Side-chain swaps in an antibody Fv against an XRE family transcriptional regulator

The starting design was an antibody Fv modelled against a helix-and-loop surface of a bacterial XRE family transcriptional regulator. All structures and binding changes here were computed, and none was measured.

Target sequence: MPQSLHPLGSAIKKQREKLGLSQEKLAERCGFDRTYISMLERGRRNPSLLNLLKLAEGLETSVSVLTEVYNGTRTNQSRARSANTSRNSRA

Starting design: VH: EVKLVESGGDLVKPGGSLKLSCAASGFTFSDYSMSWVRQTPDKRLEWVATIGHLFDLKYYPDSVKGRFTISRDNAKNTLYLQMSSLKSEDTAMYYCARDEGYFSSFFAYWGQGTTVTVSS VL: DIELTQSPSSLTVTAGEKVTMSCKSSQSLYHDYLKENLLTWYQQKPGQPPKLLIYWASTRHSGVPDRFTGSGSGRDFTLTISSVQAEDLAVYYCQNDNIFYSTFGAGTKLELK

In silico complex, binder last:
Amino acid sequence: MPQSLHPLGSAIKKQREKLGLSQEKLAERCGFDRTYISMLERGRRNPSLLNLLKLAEGLETSVSVLTEVYNGTRTNQSRARSANTSRNSRA
Amino acid sequence: EVKLVESGGDLVKPGGSLKLSCAASGFTFSDYSMSWVRQTPDKRLEWVATIGHLFDLKYYPDSVKGRFTISRDNAKNTLYLQMSSLKSEDTAMYYCARDEGYFSSFFAYWGQGTTVTVSS
Amino acid sequence: DIELTQSPSSLTVTAGEKVTMSCKSSQSLYHDYLKENLLTWYQQKPGQPPKLLIYWASTRHSGVPDRFTGSGSGRDFTLTISSVQAEDLAVYYCQNDNIFYSTFGAGTKLELK
């Protein structure tokens, strides 16, 4: 349970620090307590969809971006194209 | 036709309070973030407050935070600005503006403004 | 806190001339998610509220004449009027249009000879 929430917590923290925001400033933007932000970043709270929407707005991004670390978690495809795709991303 | 009409501007003493209103028509009011922008006598423009449309989250610059409160009544298509602890530097023309952006905040529709004067 | 510096503070030109004015930001206005520069230009004629000209640095608002062009990125932005008309007499303001801490420049006043 806490392990599945750590990727989200890390994504929140990374984006907050990128914006130069304290946990208190982010909480103010979202209408949350600072303690709630702290717990989210540590993977100790499972936010509702409505709280994710508030977080995304306060972090100047979307729920899609915040949760993209969960994309492809259960993929079974062979990954021949991943090597070629990585080379193209430097263009 | 989008229309915004401000009212409630007055002469008030320093330390006083005043509530501004903005009547909106010609659009679905609840679908838009709304803002107050003021223009001081030296013609400088200053953002004063924004209220979101989904969660009514409120944003202010440090210069007015704690003294001003933006609010909305979607049933009445009305935006409000409650001002308290007024200072001489709050003297300005106050505009109501519809926010056109998502993550960005720019204004295609403005009212004609209402004048607030803070003087002894 | 993002400061916007507009230059020059005023311009006097003849109708038909090309006009260029600058807005410089103390920090980059590029928004990583939107992939846009959050810089807006307004025109304000005497006795009127501001009028939206350009948003996201270069996107002209509906109904704005083609002679108005916005350009630039990052910290340095320009509004160009390719052939100034008599009705373009106004003050021009730039805005950092981030939803959380929007700020305006001091304006550039355009006068005609």
């Amino acid at each position: 349970m806490p392990q599945s929430l750590h990727p989200l917590g890390s994504a929140i923290k990374k984006q907050r620090e990128k914006l130069g925001l304290s946990q208190e400033k982010l909480a103010e933007r979202c209408g949350f307590d600072r303690t709630y932000i702290s717990m989210l970043e540590r993977g100790r709270r499972n936010p509702s969809l409505l709280n994710l929407l508030k977080l995304a707005e306060g972090l100047e991004t979307s729920v899609s971006v915040l949760t993209e670390v969960y994309n492809g978690t259960r993929t079974n495809q062979s990954r021949a194209r991943s090597a070629n795709t990585s080379r193209n991303s430097r263009a | 036709e989008v229309k915004l009409v401000e009212s409630g501007g007055d002469l008030v003493k320093p330390g006083g309070s005043l509530k501004l209103s903005c009547a909106a028509s010609g659009f679905t009011f609840s679908d838009y973030s709304m803002s107050w922008v003021r223009q001081t006598p030296d013609k400088r423009l200053e953002w004063v407050a924004t209220i979101g449309h989904l969660f009514d989250l409120k944003y202010y610059p440090d210069s007015v935070k704690g003294r001003f409160t933006i609010s909305r009544d979607n049933a009445k298509n009305t935006l409000y600005l409650q001002m308290s602890s007024l200072k001489s530097e709050d003297t300005a023309m106050y505009y109501c503006a519809r926010d056109e952006g998502y993550f960005s905040s720019f204004f295609a529709y403005w009212g004609q403004g209402t004048t607030v004067t803070v003087s002894s | 806190d993002i400061e916007l510096t507009q230059s020059p503070s005023s311009l006097t030109v003849t109708a038909g001339e090309k006009v260029t004015m600058s807005c410089k930001s103390s920090q980059s206005l590029y928004h990583d998610y939107l992939k846009e520069n959050l810089l807006t230009w307004y025109q304000q004629k005497p006795g009127q509220p501001p009028k939206l000209l350009i948003y996201w640095a270069s996107t002209r608002h509906s109904g704005v004449p083609d002679r108005f062009t916005g350009s630039g990125s990052g910290r340095d932005f320009t509004l160009t009027i390719s052939s100034v008309q008599a009705e373009d007499l106004a003050v021009y303001y730039c805005q950092n249009d981030n939803i959380f801490y929007s700020t305006f420049g001091a304006g550039t006043k355009l006068e005609l000879k």

HC and LC mark the binder's heavy and light chains, each numbered sequentially rather than by an antibody scheme. Residues without a chain label belong to the target.

In CDR-H2, HC F55 lay against L53 and K54, HC L57 against C30, and HC Y59 against R29. Framework residue HC K65 formed a salt bridge with E28 while sitting near the like charge of K25. From CDR-H3, HC F103 covered the loop residues E60 and T61.

In CDR-L1, LC H31 touched and hydrogen-bonded to E60, LC D32 paired with K18, and LC Y33 spanned T61, S62 and V65. In CDR-L3, LC N98 also hydrogen-bonded to E60, and LC F100 rested against R29, E57, G58 and E60. This design was the first parent sequence, meaning the best so far, against which a trial was compared.

Trial 1. Following LC F100W, the target was predicted to be bound worse than by the parent sequence. The phenyl ring had met R29, E57, G58 and E60, whereas the tryptophan variant could not be placed reliably. The larger indole may have been too bulky for that spot. The swap was dropped.

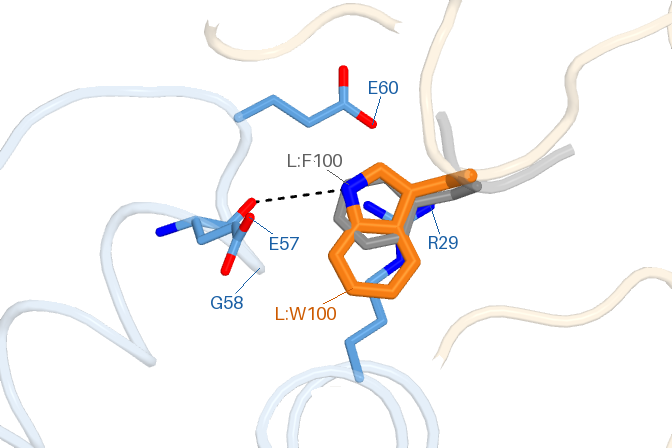
LC F100W beside R29, E57, G58 and E60, with the old side chain gray, the new one orange and target residues blue. In every panel, a dashed line is a polar contact in that particular model; a bond that most other predictions lack is treated as absent in the text.

Trial 2. On this prediction, HC F55M with LC I99N made binding weaker. HC F55 had leaned on L53 and K54, while LC I99 in CDR-L3 had only grazed E57. No dependable pose emerged for the variant. Trading a rigid ring for a flexible chain may have loosened the packing, but the swaps were not separated, and neither was kept.

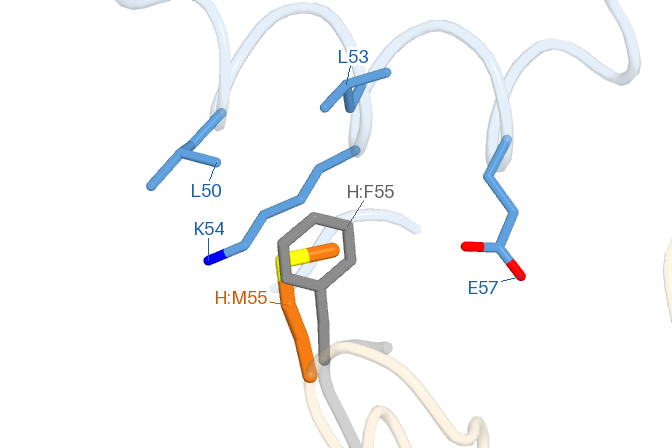
HC F55M near target L50, L53, K54 and E57, with the variant laid onto the earlier design's pose.

Trial 3. What HC Y59H did to predicted binding was strengthen it. Histidine lay against R29 as tyrosine had, and nearby HC F55 gained a contact with L50. The smaller ring perhaps let CDR-H2 settle more closely onto the target's leucines. HC H59 entered the parent sequence.

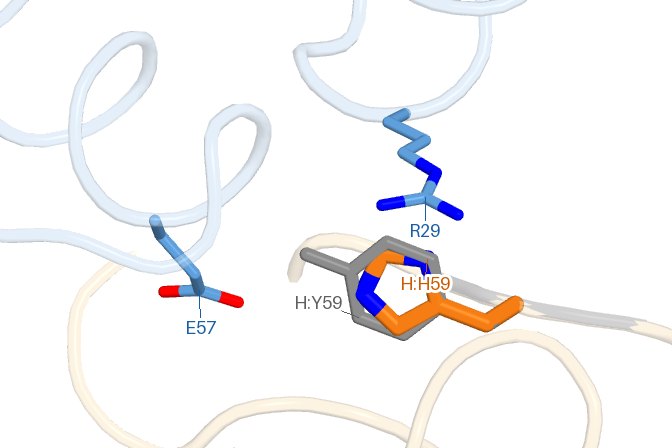
HC Y59H near target R29 and E57, with the old binder laid onto the new pose.

Trial 4. Note on LC F100N: computed binding went down sharply. With the ring that had touched R29, E57, G58 and E60 gone, the complex had no trustworthy pose. A small polar amide probably could not replace a flat face lying over glycine and the carbon stems of charged side chains. The parent sequence stood.

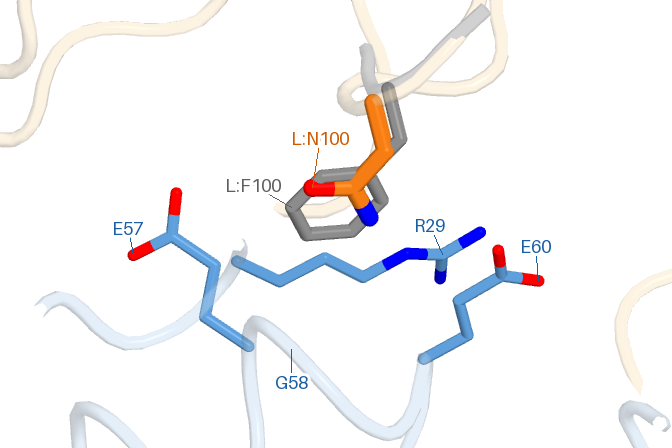
LC F100N with target R29, E57, G58 and E60.

Trial 5. The thing to know about HC F103L with LC D97S is that the pair strengthened the modelled interaction. HC F103 had covered E60 and T61, and leucine covered E57 and E60 instead. LC position 97, in CDR-L3, made no lasting target contact as either residue. Leucine may have fitted better, and removing a negative charge may have helped near these glutamates, but this trial could not divide the credit. Both swaps were carried forward.

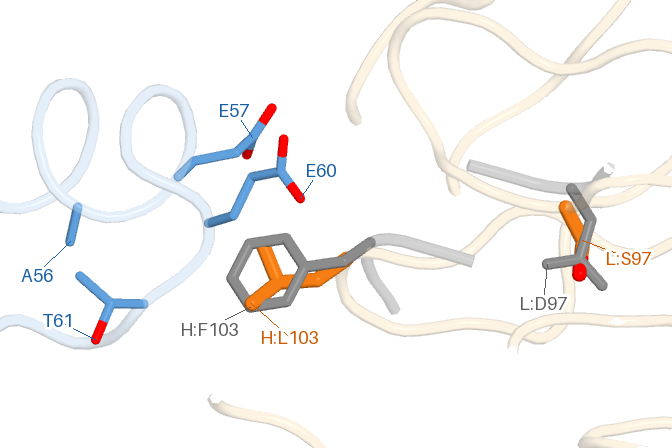
HC F103L and LC D97S with target A56, E57, E60 and T61.

Trial 6. LC Y33I vs. the parent sequence: much weaker predicted binding. Tyrosine had stretched across T61, S62 and V65, and the isoleucine variant gave no reliable placement. Hydrophobic character alone seemed insufficient here, perhaps because a short, branched side chain lacks the ring's reach. Tyrosine stayed.

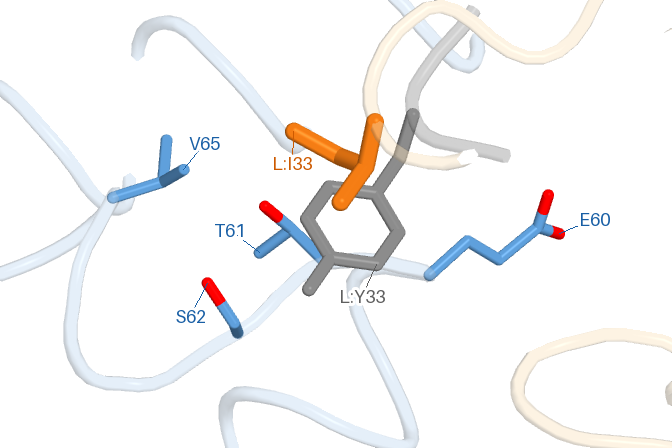
LC Y33I with target E60, T61, S62 and V65.

Trial 7. Following HC F55L and LC Y33V, the target was expected to be bound less well than by the parent sequence. HC L55 held L53 and K54 but lost L50, and LC V33 held T61 and V65 but lost S62. The Fv also moved: HC L103 came away from E57 and E60, and the hydrogen bond from LC H31 switched to the backbone of E60. Each smaller side chain covered less of the target than the ring it replaced, a plausible cost, though neither could be blamed alone. Both were discarded.

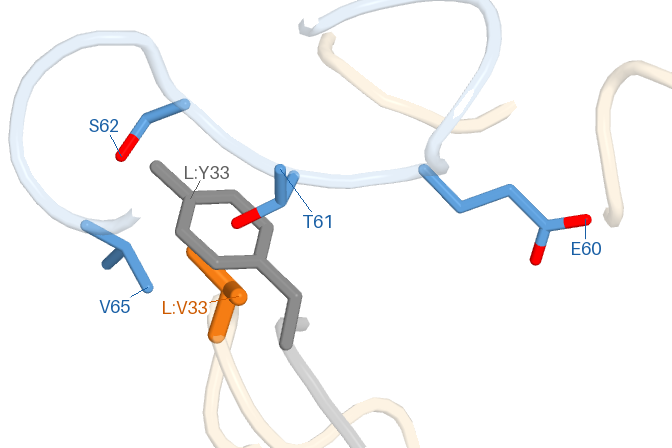
LC Y33V with target E60, T61, S62 and V65.

Trial 8. On this prediction, LC Y101T made binding stronger. This CDR-L3 tyrosine had only brushed R29 and E60, and threonine kept just the faint touch on R29. The contacts did not explain the gain. LC T101 joined the parent sequence.

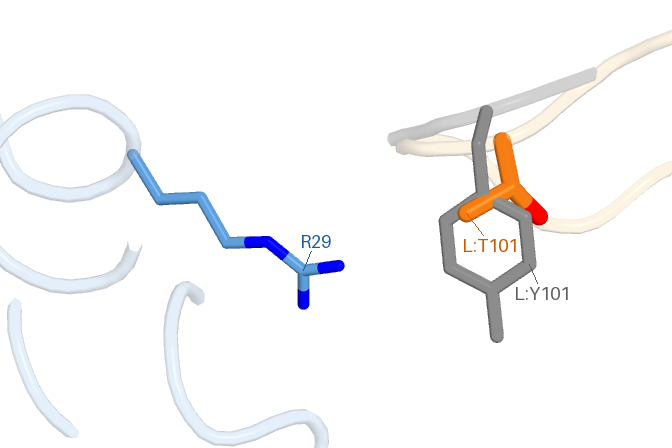
LC Y101T near target R29, with the old binder laid onto the new pose.

Trial 9. What HC L103G did to computed binding was weaken it greatly. Leucine had pressed against E57 and E60, while glycine made no persistent contact and the binder changed position. Losing the side chain probably removed a support for the interface, and glycine may also have made CDR-H3 more flexible. Leucine was retained.

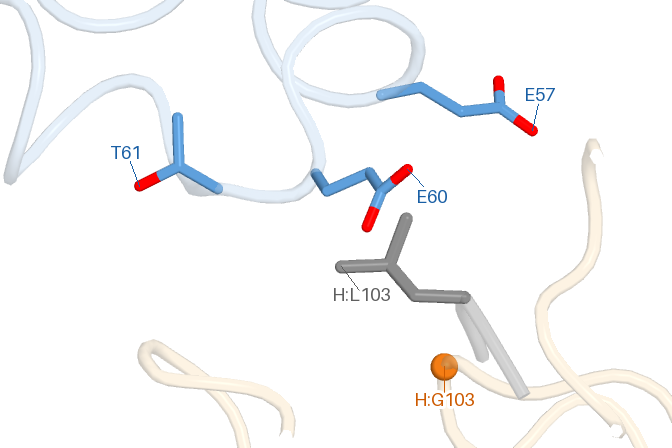
HC L103G with target E57, E60 and T61.

Trial 10. Note on LC F100N, tried on the updated parent sequence: predicted binding again fell steeply. This time a pose was obtained, though a displaced one. Asparagine touched R29 and hydrogen-bonded to E60, but the ring's packing against E57, G58 and E60 was gone. HC H59 lost R29, and HC L103 picked up T61. The added hydrogen bond apparently could not make up for the lost packing, and the swap was dropped.

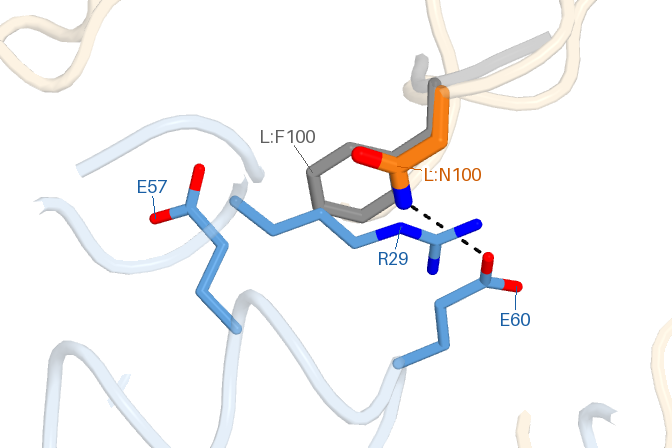
LC F100N near target R29, E57 and E60, with the old binder laid onto the new pose.

Trial 11. The thing to know about HC L103M with LC F100Y is that together they weakened the predicted interaction. Methionine met E60 and T61 where leucine had met E57 and E60. Tyrosine kept R29 and E60 and hydrogen-bonded to the backbone of E57, but no longer lay against E57 or G58, and the pose moved. Accommodating the hydroxyl may have drawn the ring off G58, although methionine could also have caused the loss. Neither swap was kept.

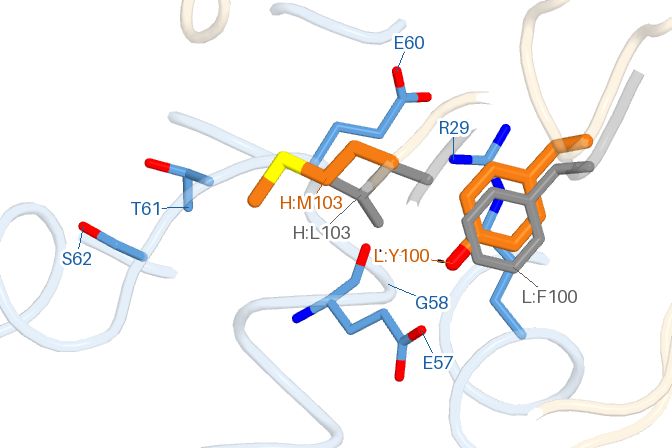
LC F100Y and HC L103M with target R29, E57, G58, E60, T61 and S62.

Trial 12. HC L103F vs. the parent sequence: weaker, as modelled. The restored phenylalanine kept E57 and E60 and added T61, but HC H59 came off R29. The bulkier ring may have gained local contact at the expense of fit elsewhere. This reversal isolated one half of trial 5 and favored leucine in the current background, leaving the contribution of LC D97S unknown. HC L103 stayed.

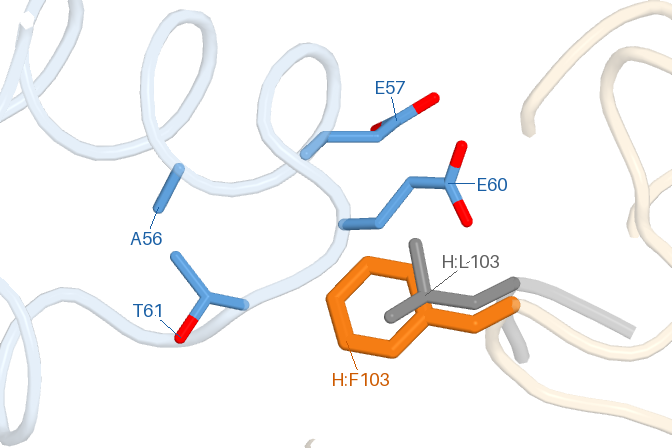
HC L103F with target A56, E57, E60 and T61.

Trial 13. Following HC D56G, the target was predicted to be bound about as well as by the parent sequence. Although flanked by contacting residues in CDR-H2, neither aspartate nor glycine engaged the target consistently, which probably explained the tolerance. The parent sequence kept HC D56.

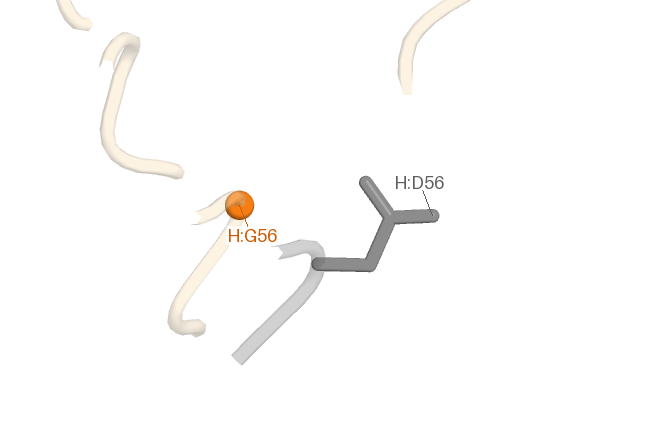
HC D56G, with no target residue close enough to be drawn.

Trial 14. On this prediction, LC F100R made binding far weaker. Phenylalanine had sat against R29, E57, G58 and E60, and the arginine variant could not be positioned with confidence. The neighboring glutamates might seem to invite a positive charge, but R29 bordered the same site. Taken with the other swaps here, the result suggested that the shape of a plain phenyl ring mattered more than a chance at polar pairing. The swap was rejected.

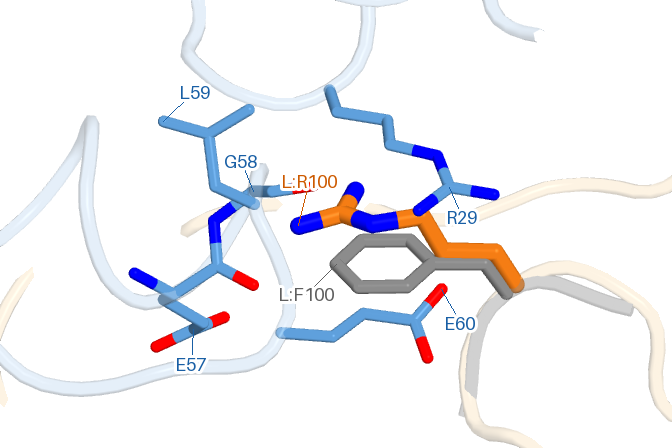
LC F100R near target R29, E57, G58, L59 and E60, with the variant laid onto the earlier design's pose.

Trial 15. What HC D99V with LC N37D did to modelled binding was strengthen it. Neither position, in CDR-H3 and CDR-L1 respectively, held a stable target contact before or after, and a salt bridge between HC D62 and K25 was lost. The contacts did not account for the improvement. An indirect effect on loop shape or charge distribution was possible, with no way to assign it to either swap. Both were carried forward.

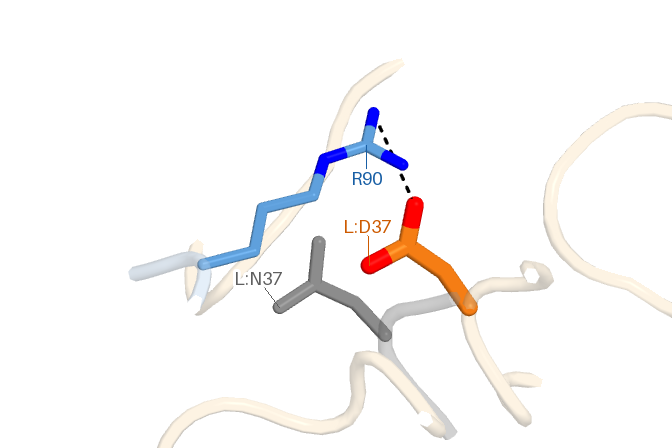
LC N37D with target R90.

The best design overall came from trial 15 and was predicted to bind far better than the start. It carried HC Y59H, HC D99V, HC F103L, LC N37D, LC D97S and LC Y101T. Its interface was modelled with confidence and included a hydrogen bond from HC Y102 to the backbone of T61.

Final design: VH: EVKLVESGGDLVKPGGSLKLSCAASGFTFSDYSMSWVRQTPDKRLEWVATIGHLFDLKHYPDSVKGRFTISRDNAKNTLYLQMSSLKSEDTAMYYCARVEGYLSSFFAYWGQGTTVTVSS VL: DIELTQSPSSLTVTAGEKVTMSCKSSQSLYHDYLKEDLLTWYQQKPGQPPKLLIYWASTRHSGVPDRFTGSGSGRDFTLTISSVQAEDLAVYYCQNSNIFTSTFGAGTKLELK

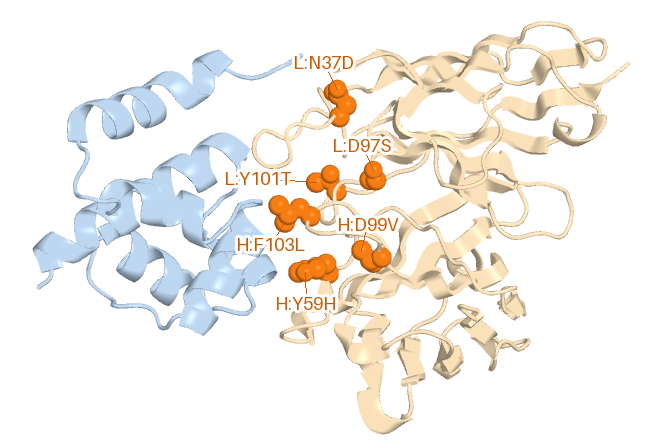
The whole final complex, with the target pale blue, the binder pale orange and side chains that differ from the start as orange spheres.

For this target, the predictions favored closely fitting side chains around the stretch from E57 to V65. The clearest preferences were phenylalanine at LC 100 over R29, E57, G58 and E60, leucine at HC 103 against E57 and E60, and tyrosine at LC 33 across T61, S62 and V65. Near R29, they favored smaller residues over tyrosine: histidine at HC 59 and threonine at LC 101. Phenylalanine at HC 55 appeared to suit L50, L53 and K54, though it was only replaced in paired swaps.

Polar contacts surrounded this packing. LC H31 and LC N98 hydrogen-bonded to E60, LC D32 paired with K18, and HC K65 paired with E28. These were present at both start and finish, but their importance went untested.

The predictions argued against a larger, polar or charged residue at LC 100, a short branched one at LC 33, and either glycine or phenylalanine at HC 103. They also favored preserving the packing over G58, since variants that gave it up fared worse even when they gained a hydrogen bond.